Sequence variants of a nanobody against a bacterial SDR family oxidoreductase

The target is an SDR family NAD(P)-dependent oxidoreductase from Bacteria; the sequence shown may be one domain of it.

Target sequence: MKTFLSIGTGPGIGLATAKRFAHEGFHVIISGRNKEKQEAMREELAKDGFSVEAIILDASNLEAVRSTILEMSTQHEGVDVLHYNAAAMHQASIGSQNMDTFLPDLATNVGGALVAIQTLEPIMTKQGAGSILLTGGLFATDPNPEYLSLSIGKAAIRNLAYGLFKPFKQKNIHVATVTVAAFVEANSAASKNIADAFWGLHTSDPKEWEAEITYSEN

Starting nanobody, the first current lead: QVQLVESGGGSVQPGGSLRLSCVVSGYLPGNYIVGWFRQVPGKGLEWVSGILLSSGTTYYADSVKGRFTISQDNAKNTVYLQMNSLKPEDTAMYYCAAVLPGYYSKDYASYWGKGTQVTVSS

Here is the predicted structure of the unmutated complex.
């Protein structure tokens, strides 16, 4: 049974993507900061007969990201797919940015993704295959001045995908982002279509691999 | 300061039509989705429709698809919701809101209007 790990599993894109991989027979590991929310989503997936577990993980805690990936890899004999979906944001003008939240936001939006990829690289290289799938966003190329920690984060996610695409492809690891430029509601057609896009990136022929696809469908 | 001001609510019979307007004042970046939530009595907020200002791409909840049309007039800084074939279950307070692409939740709405009442009854 292949293993799918979601870091930052929310009720929209995160849960839809986890459910899509569960339908394909993956053991699904969901994660987030809130125990009650993660357990509720685990129970929803378990009702459909899927193999699922939930863990508490704060993606801004970089040591916890590393140790969690190592533990999950040991328990499940590797990790076949990472979905990095964690994001933090605070609405503020440039003049009102809160120094107590801005760096922690970047730890979630950038640092956690980098550490997750860094930790998985030797694991997936030994496996001979892997997929590292990053939830991107419109703000990567069209930033919002009221959401700079998120905008910088999405730009960094896009940079990770493009910067690592070729060297990771040489190791048979697909690093890619889905840039979301659309309204996405929980349990909506959009959330399911984005989940299908991540599945498509995982299953695509290596000669057709891309670093980025954009979802903008209504 | 960004402000969203709704108008166009009222009472109609089933099968009737109304057009809601949301006038946007102040600078609102084009990468917001502007649209409508509704509050049905005794229920939570429900997303209705939105438009991504920069592209004009439109989004609809399944319950209104085919009956409601969202549009924008950039010269007037206004978003319109044309509501046709209205049903009693469309009765609600309708709020204009500005939300972020890829994030659905009232907690991520950056700006809210005060609402306009729509009542559909015999």

Residues are numbered sequentially along each chain as shown. Every structure, contact and change in binding described here is computed, not measured, and whether any of these designs binds is unknown.

The first variant carries one mutation in CDR2, serine 54 to arginine. In the current lead, Ser54 has no steady contact with the target. The variant is predicted to bind about as well as the current lead, which is kept. Arg54 packs on the target's Asp142 and forms a salt bridge with it, while the binder's Tyr32 loses its packing on Asn144. The new charge pairing may simply be offset by that loss.

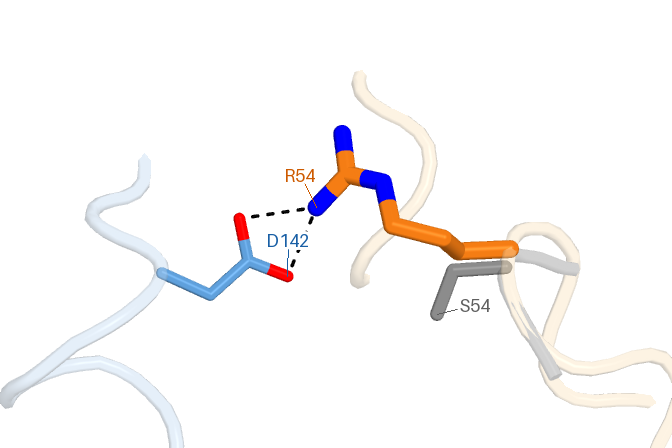
Close-up of serine 54 to arginine, with the old side chain in gray, the new one in orange and the target's Asp142 in blue. Each close-up shows one of several predicted models, with close polar atoms joined by dashes; only those that persist from model to model count as bonds in the text.

In CDR3, the mutation is tyrosine 104 to tryptophan. Tyr104 packs on the target's Glu185. The variant comes out behind in the prediction, so the current lead is unchanged. Trp104 makes only light contact with Val184 and Glu185, although the binder's Tyr32 gains packing on Tyr147. The larger ring seems to find no better surface here than tyrosine did.

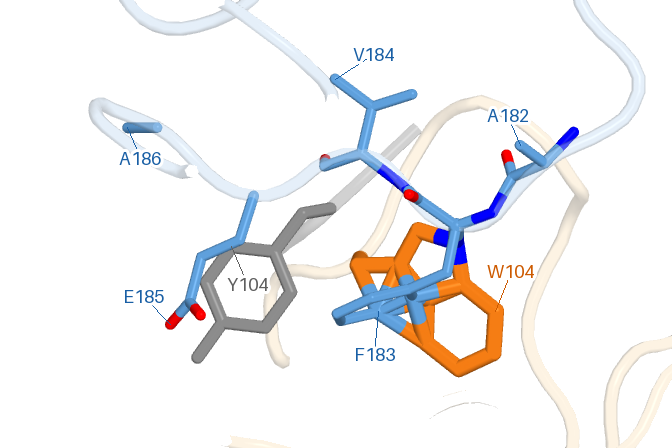
Close-up of tyrosine 104 to tryptophan, with the target's Ala182, Phe183, Val184, Glu185 and Ala186.

Two CDR3 mutations are made together: glycine 102 to methionine and serine 110 to alanine. Gly102 shares a backbone-to-backbone hydrogen bond with the target's Ala182, and Ser110 hydrogen-bonds to Tyr147. The prediction puts this variant level with the current lead, and it is not carried forward. Met102 keeps the backbone bond and adds packing on Gly136, Lys154 and Val180. Ala110 only grazes Gln91 and Tyr147, having no hydroxyl to replace the lost bond. Gains and losses may cancel, but the pair does not show what each mutation does alone.

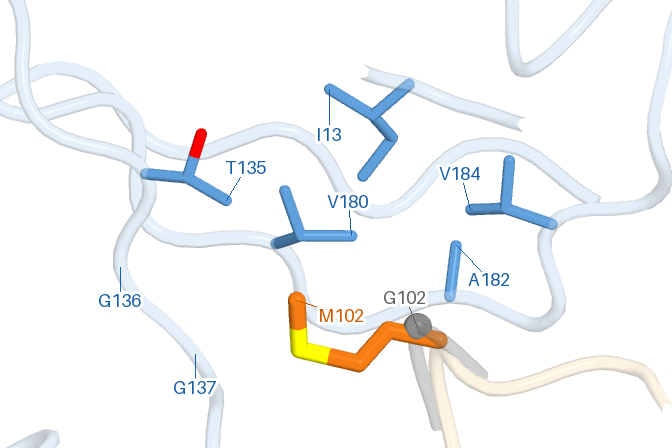
Close-up of glycine 102 to methionine, with the target's Ile13, Thr135, Gly136, Gly137, Val180, Ala182 and Val184.

Tyrosine 104 to leucine replaces the ring that packs on the target's Glu185 with a smaller, purely nonpolar side chain. This variant is predicted to bind worse, and the current lead stays. The model does not place Leu104 with confidence, so no new contact can be read from it. A plausible reason is that an aliphatic side chain has little to offer the charged Glu185.

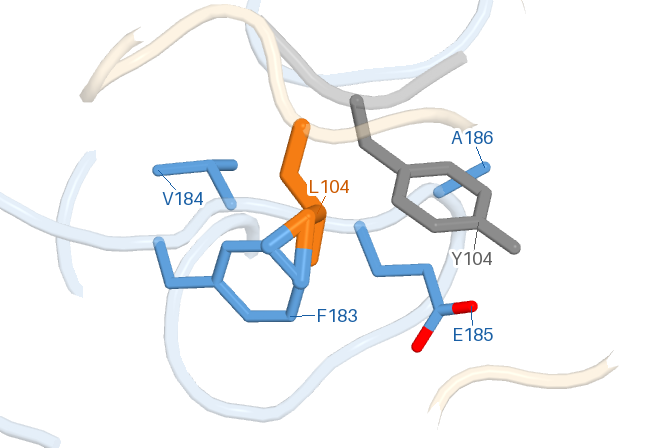
Close-up of tyrosine 104 to leucine, with the target's Phe183, Val184, Glu185 and Ala186.

The mutations tyrosine 104 to phenylalanine and tyrosine 111 to methionine are combined, both in CDR3. Tyr104 packs on the target's Glu185; Tyr111 packs on Glu146 and hydrogen-bonds to it. The variant falls far behind in the prediction and is dropped. Neither new side chain has a reliable position in the model. Both mutations remove a hydroxyl close to an acidic residue, which may contribute, but the cost cannot be divided between them.

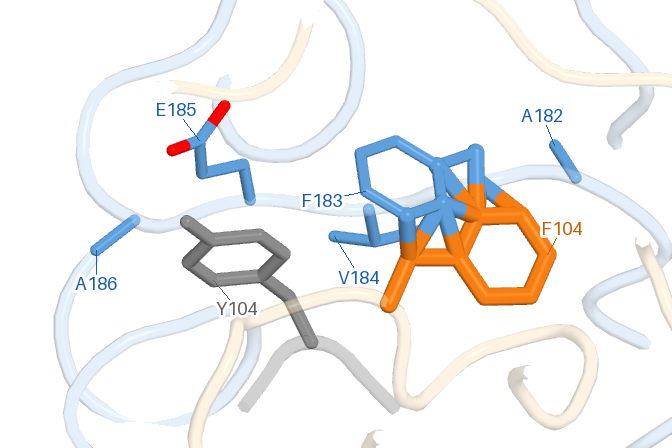
Close-up of tyrosine 104 to phenylalanine, with the target's Ala182, Phe183, Val184, Glu185 and Ala186.

Tyrosine 104 to arginine places a positive charge where the old side chain packs on the target's Glu185. The result is much worse predicted binding, and the current lead remains in place. Opposite charges might suggest a salt bridge, yet the model gives Arg104 no dependable position and shows no such pairing. The contacts therefore do not explain the size of the drop.

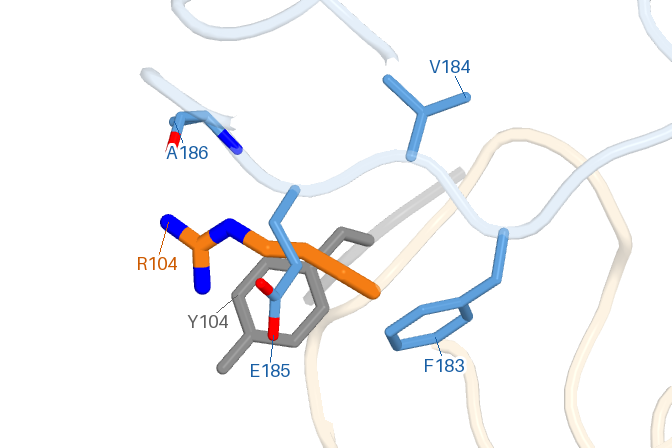
Close-up of tyrosine 104 to arginine, with the target's Phe183, Val184, Glu185 and Ala186.

One variant joins tyrosine 32 to valine, in CDR1, with valine 99 to leucine, in CDR3. Tyr32 packs on the target's Asn144 and hydrogen-bonds to Glu146, while Val99 packs on Phe183. It comes out far behind in the prediction, leaving the current lead as it was. Neither replacement is confidently placed. Valine cannot supply the side-chain hydrogen bond that tyrosine makes to Glu146, a likely part of the loss, though the share due to Leu99 is unknown.

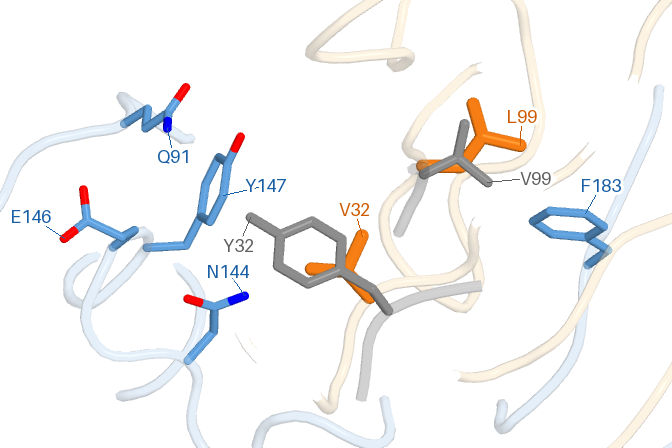
Close-up of tyrosine 32 to valine and valine 99 to leucine, with the target's Gln91, Asn144, Glu146, Tyr147 and Phe183.

Proline 29 to phenylalanine, in CDR1, is paired with tyrosine 104 to aspartate, in CDR3. Pro29 packs on the target's Pro145, and Tyr104 on Glu185. The pair comes out ahead in the prediction and becomes the current lead. Phe29 packs on both Pro145 and Glu146, while Asp104 lightly touches Pro11, Val184 and Ala186. Elsewhere, Tyr32 gains packing on Tyr147 and Ser105 on Phe183. The larger nonpolar surface of Phe29 may help, but the two mutations are not separated here.

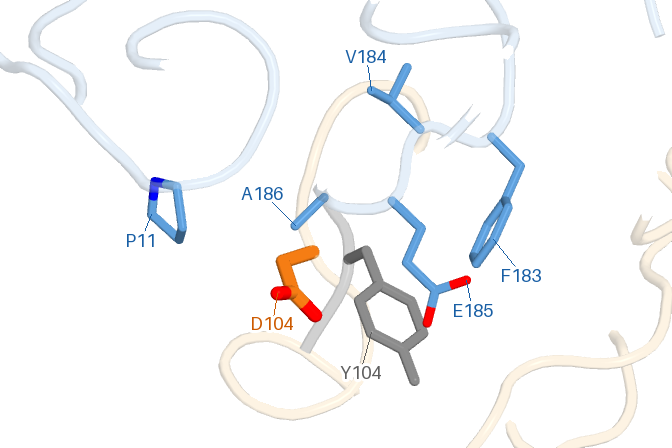
Close-up of tyrosine 104 to aspartate, with the target's Pro11, Phe183, Val184, Glu185 and Ala186.

Tyrosine 103 to valine trims a large CDR3 side chain that packs on the target's Ala87, Met89 and Leu150 and hydrogen-bonds to Lys154. The variant is predicted to bind better, and it replaces the current lead. Val103 keeps only the packing on Met89. Around it, Leu100 gains Met89, Pro101 gains Leu138 and Ile33 gains Ala182; Phe29 loses Glu146, Asn31 its hydrogen bond to Asn144, and Trp47 its packing on Glu185. The smaller side chain may let its nonpolar neighbors settle more closely.

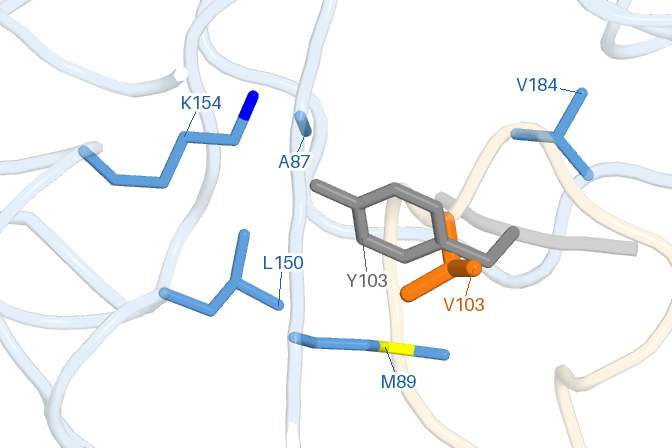
Close-up of tyrosine 103 to valine, with the target's Ala87, Met89, Leu150, Lys154 and Val184.

Serine 110 to phenylalanine exchanges a small polar CDR3 side chain, hydrogen-bonded to the target's Tyr147, for a bulky aromatic one. Predicted binding is far worse, and the current lead is retained. Phe110 still packs on Tyr147 but cannot make the side-chain hydrogen bond. Tyr59 also loses Asn218, and Pro101 loses Ala181 and Ala182. The added bulk probably disturbs a close fit.

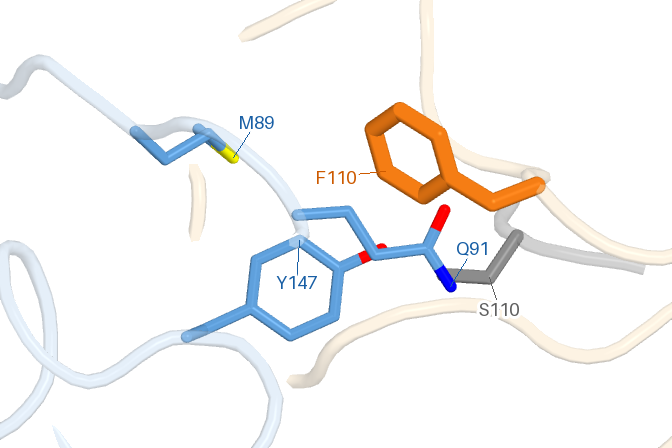
Close-up of serine 110 to phenylalanine, with the target's Met89, Gln91 and Tyr147.

Serine 54 to glutamate, in CDR2, is combined with leucine 100 to methionine, in CDR3. Ser54 has no steady target contact, whereas Leu100 packs on the target's Met89, Phe139 and Tyr147. This variant lands far behind in the prediction, so it is set aside. Glu54 also lacks a steady contact, and Met100 packs on the same three residues as leucine did. The contacts do not explain the drop, nor do they show which mutation causes it.

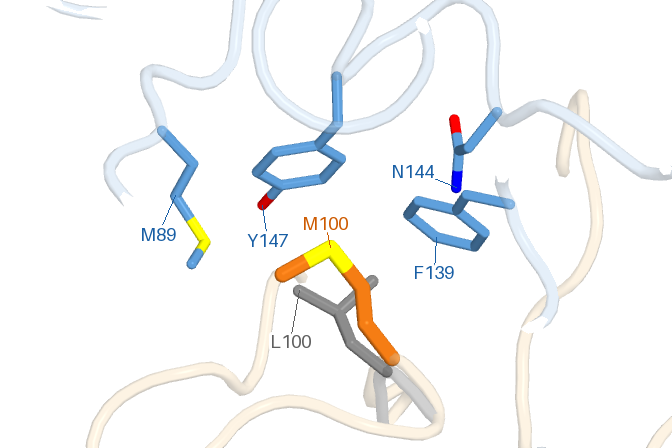
Close-up of leucine 100 to methionine, with the target's Met89, Phe139, Asn144 and Tyr147.

Tyrosine 32 to arginine and proline 101 to glutamate bring charge to CDR1 and CDR3 together. Tyr32 packs on the target's Asn144 and Tyr147 and hydrogen-bonds to Glu146; Pro101 packs on Leu138, Phe139, Ala181 and Ala182. The variant is predicted to bind far worse and does not displace the current lead. Neither new side chain is placed with confidence. A charged glutamate is a poor match for the nonpolar surface under Pro101, a likely but unisolated part of the loss.

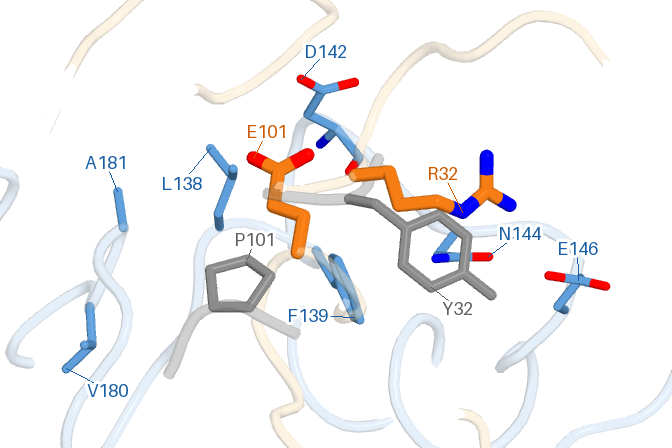
Tyrosine 32 to arginine and proline 101 to glutamate, with the variant laid onto the earlier design's pose beside the target's Leu138, Phe139, Asp142, Asn144, Glu146, Val180 and Ala181.

Two neighbors in CDR1 change at once: asparagine 31 to histidine and tyrosine 32 to lysine. The side chain of Asn31 hydrogen-bonds to the backbone of the target's Asp142 and packs on that residue, beside Tyr32's contacts with Asn144, Glu146 and Tyr147. Again the prediction falls far below the current lead, which carries on. The model settles on no clear position for either replacement. Lysine could in principle pair with Glu146, but its charge does not replace tyrosine's aromatic packing, which may matter here.

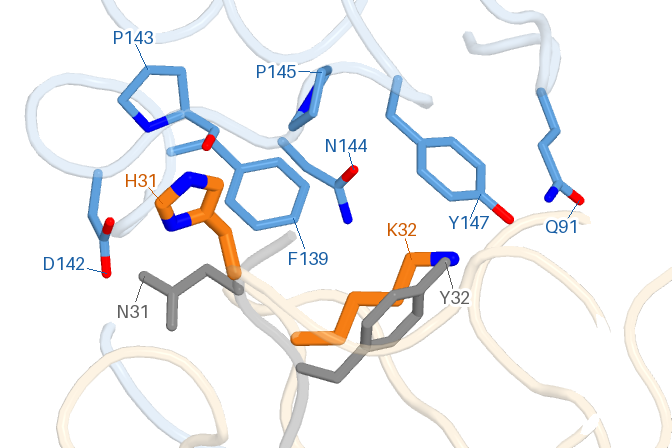
Close-up of asparagine 31 to histidine and tyrosine 32 to lysine, with the target's Gln91, Phe139, Asp142, Pro143, Asn144, Pro145 and Tyr147.

Tyrosine 32 to histidine tests this position alone, with a smaller aromatic ring in place of the one that packs on the target's Asn144 and Tyr147 and hydrogen-bonds to Glu146. The variant comes out behind in the prediction, and the current lead holds. His32 only brushes Asn144 and Tyr147, and the bond to Glu146 is gone. Asn31 gains a hydrogen bond to Asn144 and Thr57 packs on Asn218, while Tyr59 loses Asn218. Histidine is probably too small to cover the same surface.

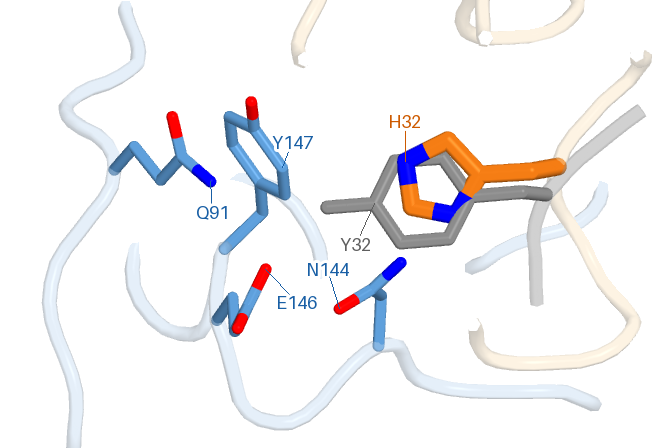
Close-up of tyrosine 32 to histidine, with the target's Gln91, Asn144, Glu146 and Tyr147.

Aspartate 104 to isoleucine removes a charge from CDR3. In the model of the current lead, the Asp104 side chain hydrogen-bonds to the backbone of the target's Gly10, Gly12, Ile13 and Gly14 and to Asn85, and packs on Gly10, Gly12 and Ile13. Predicted binding becomes far worse, and aspartate is kept. Ile104 lightly touches Val184 and Glu185 instead. Tyr59 loses Asn218, Leu100 loses Met89 and Pro101 loses Ala182. Isoleucine's side chain cannot form hydrogen bonds, which plausibly accounts for much of the loss.

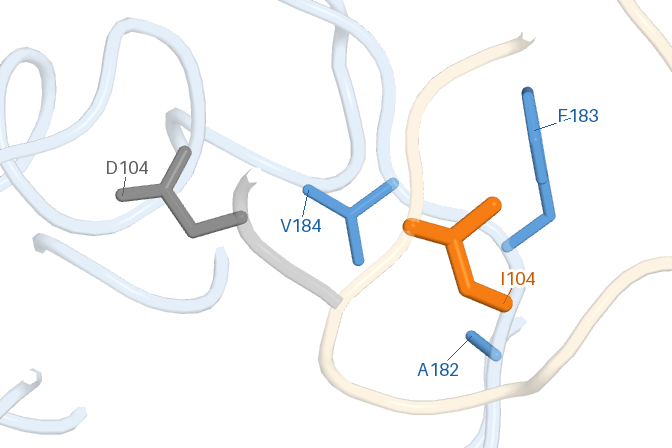
Close-up of aspartate 104 to isoleucine, with the old binder laid onto the new pose and the target's Ala182, Phe183 and Val184 drawn.

Aspartate 104 to asparagine is a subtler mutation: size is nearly unchanged, but the negative charge disappears. The old side chain has the same hydrogen bonds to the Gly10 to Gly14 loop and Asn85. Even so, this variant is far behind in the prediction and is not adopted. Asn104 has only slight contact with Pro11, Gly12 and Val184; Leu100 loses Met89 and Tyr108 loses Phe183. Since asparagine is still polar, the missing charge is the likely reason.

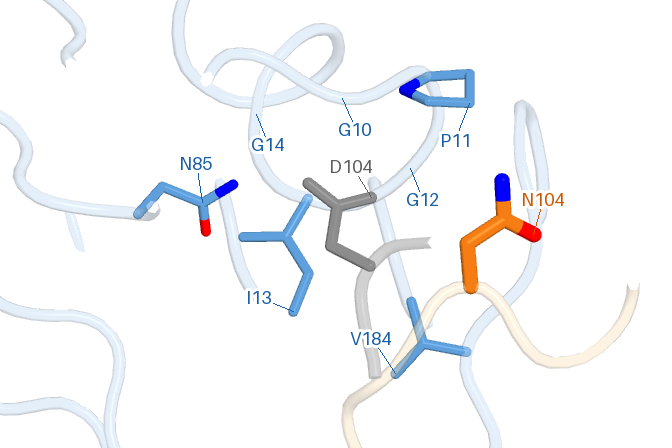
Close-up of aspartate 104 to asparagine, with the target's Gly10, Pro11, Gly12, Ile13, Gly14, Asn85 and Val184.

Tyrosine 32 to isoleucine replaces an aromatic, hydrogen-bonding side chain in CDR1 with an aliphatic one. Tyr32 packs on the target's Asn144 and Tyr147 and bonds to Glu146. The variant is predicted to bind far worse, and tyrosine stays in the current lead. Ile32 makes just slight contact with Asn144 and Tyr147. Phe29 and Asn31 each gain a contact with Asn144, but Tyr59 loses Asn218, Pro101 loses Ala181 and Tyr111 loses its hydrogen bond to Glu146. Losing both the ring and the hydroxyl is the probable cause.

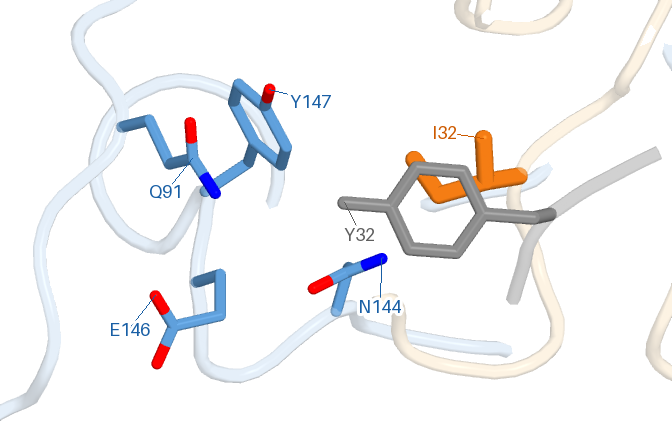
Close-up of tyrosine 32 to isoleucine, with the target's Gln91, Asn144, Glu146 and Tyr147.

Aspartate 104 to tyrosine, which restores the starting residue, is joined with serine 110 to alanine. Asp104 holds the Gly10 to Gly14 loop and Asn85, and Ser110 hydrogen-bonds to the target's Tyr147. The pair comes out behind in the prediction, so the current lead is not replaced. Tyr104 packs on Pro11, Glu185 and Ala186, and Ala110 on Tyr147. Tyr59 and Ser105 gain Phe183 and Tyr108 gains Met89, while Ile33 loses Ala182, Leu52 loses Leu138 and Leu100 loses Met89. Both mutations remove side-chain hydrogen bonds, a likely reason, though their shares are unknown.

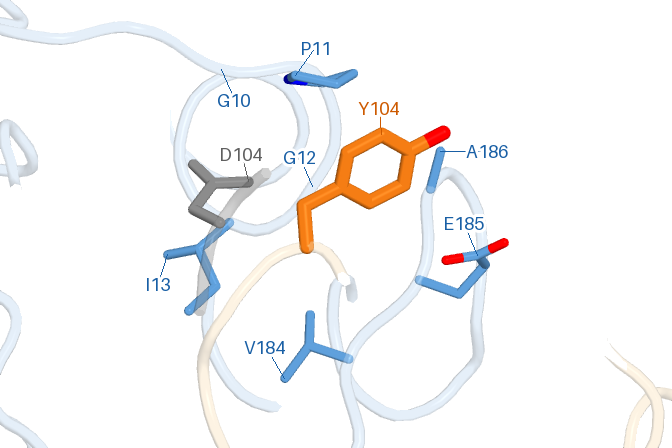
Close-up of aspartate 104 to tyrosine, with the target's Gly10, Pro11, Gly12, Ile13, Val184, Glu185 and Ala186.

The best design overall is the one combining proline 29 to phenylalanine, tyrosine 103 to valine and tyrosine 104 to aspartate. It is predicted to bind far better than the starting nanobody.

Best design: QVQLVESGGGSVQPGGSLRLSCVVSGYLFGNYIVGWFRQVPGKGLEWVSGILLSSGTTYYADSVKGRFTISQDNAKNTVYLQMNSLKPEDTAMYYCAAVLPGVDSKDYASYWGKGTQVTVSS

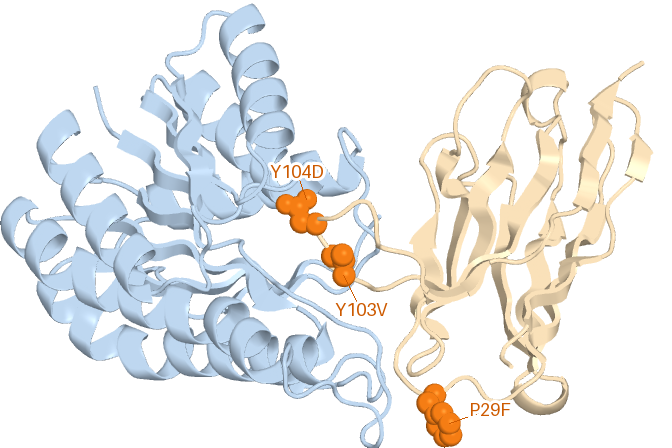
The whole complex of the best design, with the target in pale blue, the binder in pale orange and the side chains that differ from the start shown as orange spheres.

Taken together, the predictions favor a binder that joins a few specific polar contacts to a compact nonpolar center. At position 104 they favor aspartate, which reaches the target's Gly10 to Gly14 loop and Asn85. Isoleucine and asparagine each fare far worse there on their own, so both polarity and negative charge appear to matter. Position 32 calls for tyrosine, whose ring packs on Asn144 and Tyr147 while its side chain bonds to Glu146; histidine and isoleucine both fall behind as single mutations.

Position 103 favors a small nonpolar side chain, with valine ahead of tyrosine. Position 110 should stay small: phenylalanine alone is strongly disfavored, while alanine has been tried only alongside other mutations, so the value of serine's hydrogen bond to Tyr147 is less certain. Phenylalanine at 29 belongs to a favorable pair, but its own contribution is not isolated.

Leu100 and Pro101 pack on the nonpolar surface around Met89, Leu138, Phe139 and Ala181, where a charged side chain is a doubtful choice. Asn31, bonded to the backbone of Asp142, and Tyr111, bonded to Glu146, are sensible to keep, though neither has been tested alone. At 102, the backbone bond to Ala182 survives a change of side chain. At 54, a salt bridge to Asp142 brings no predicted gain, a reminder that an added contact need not improve the whole interface.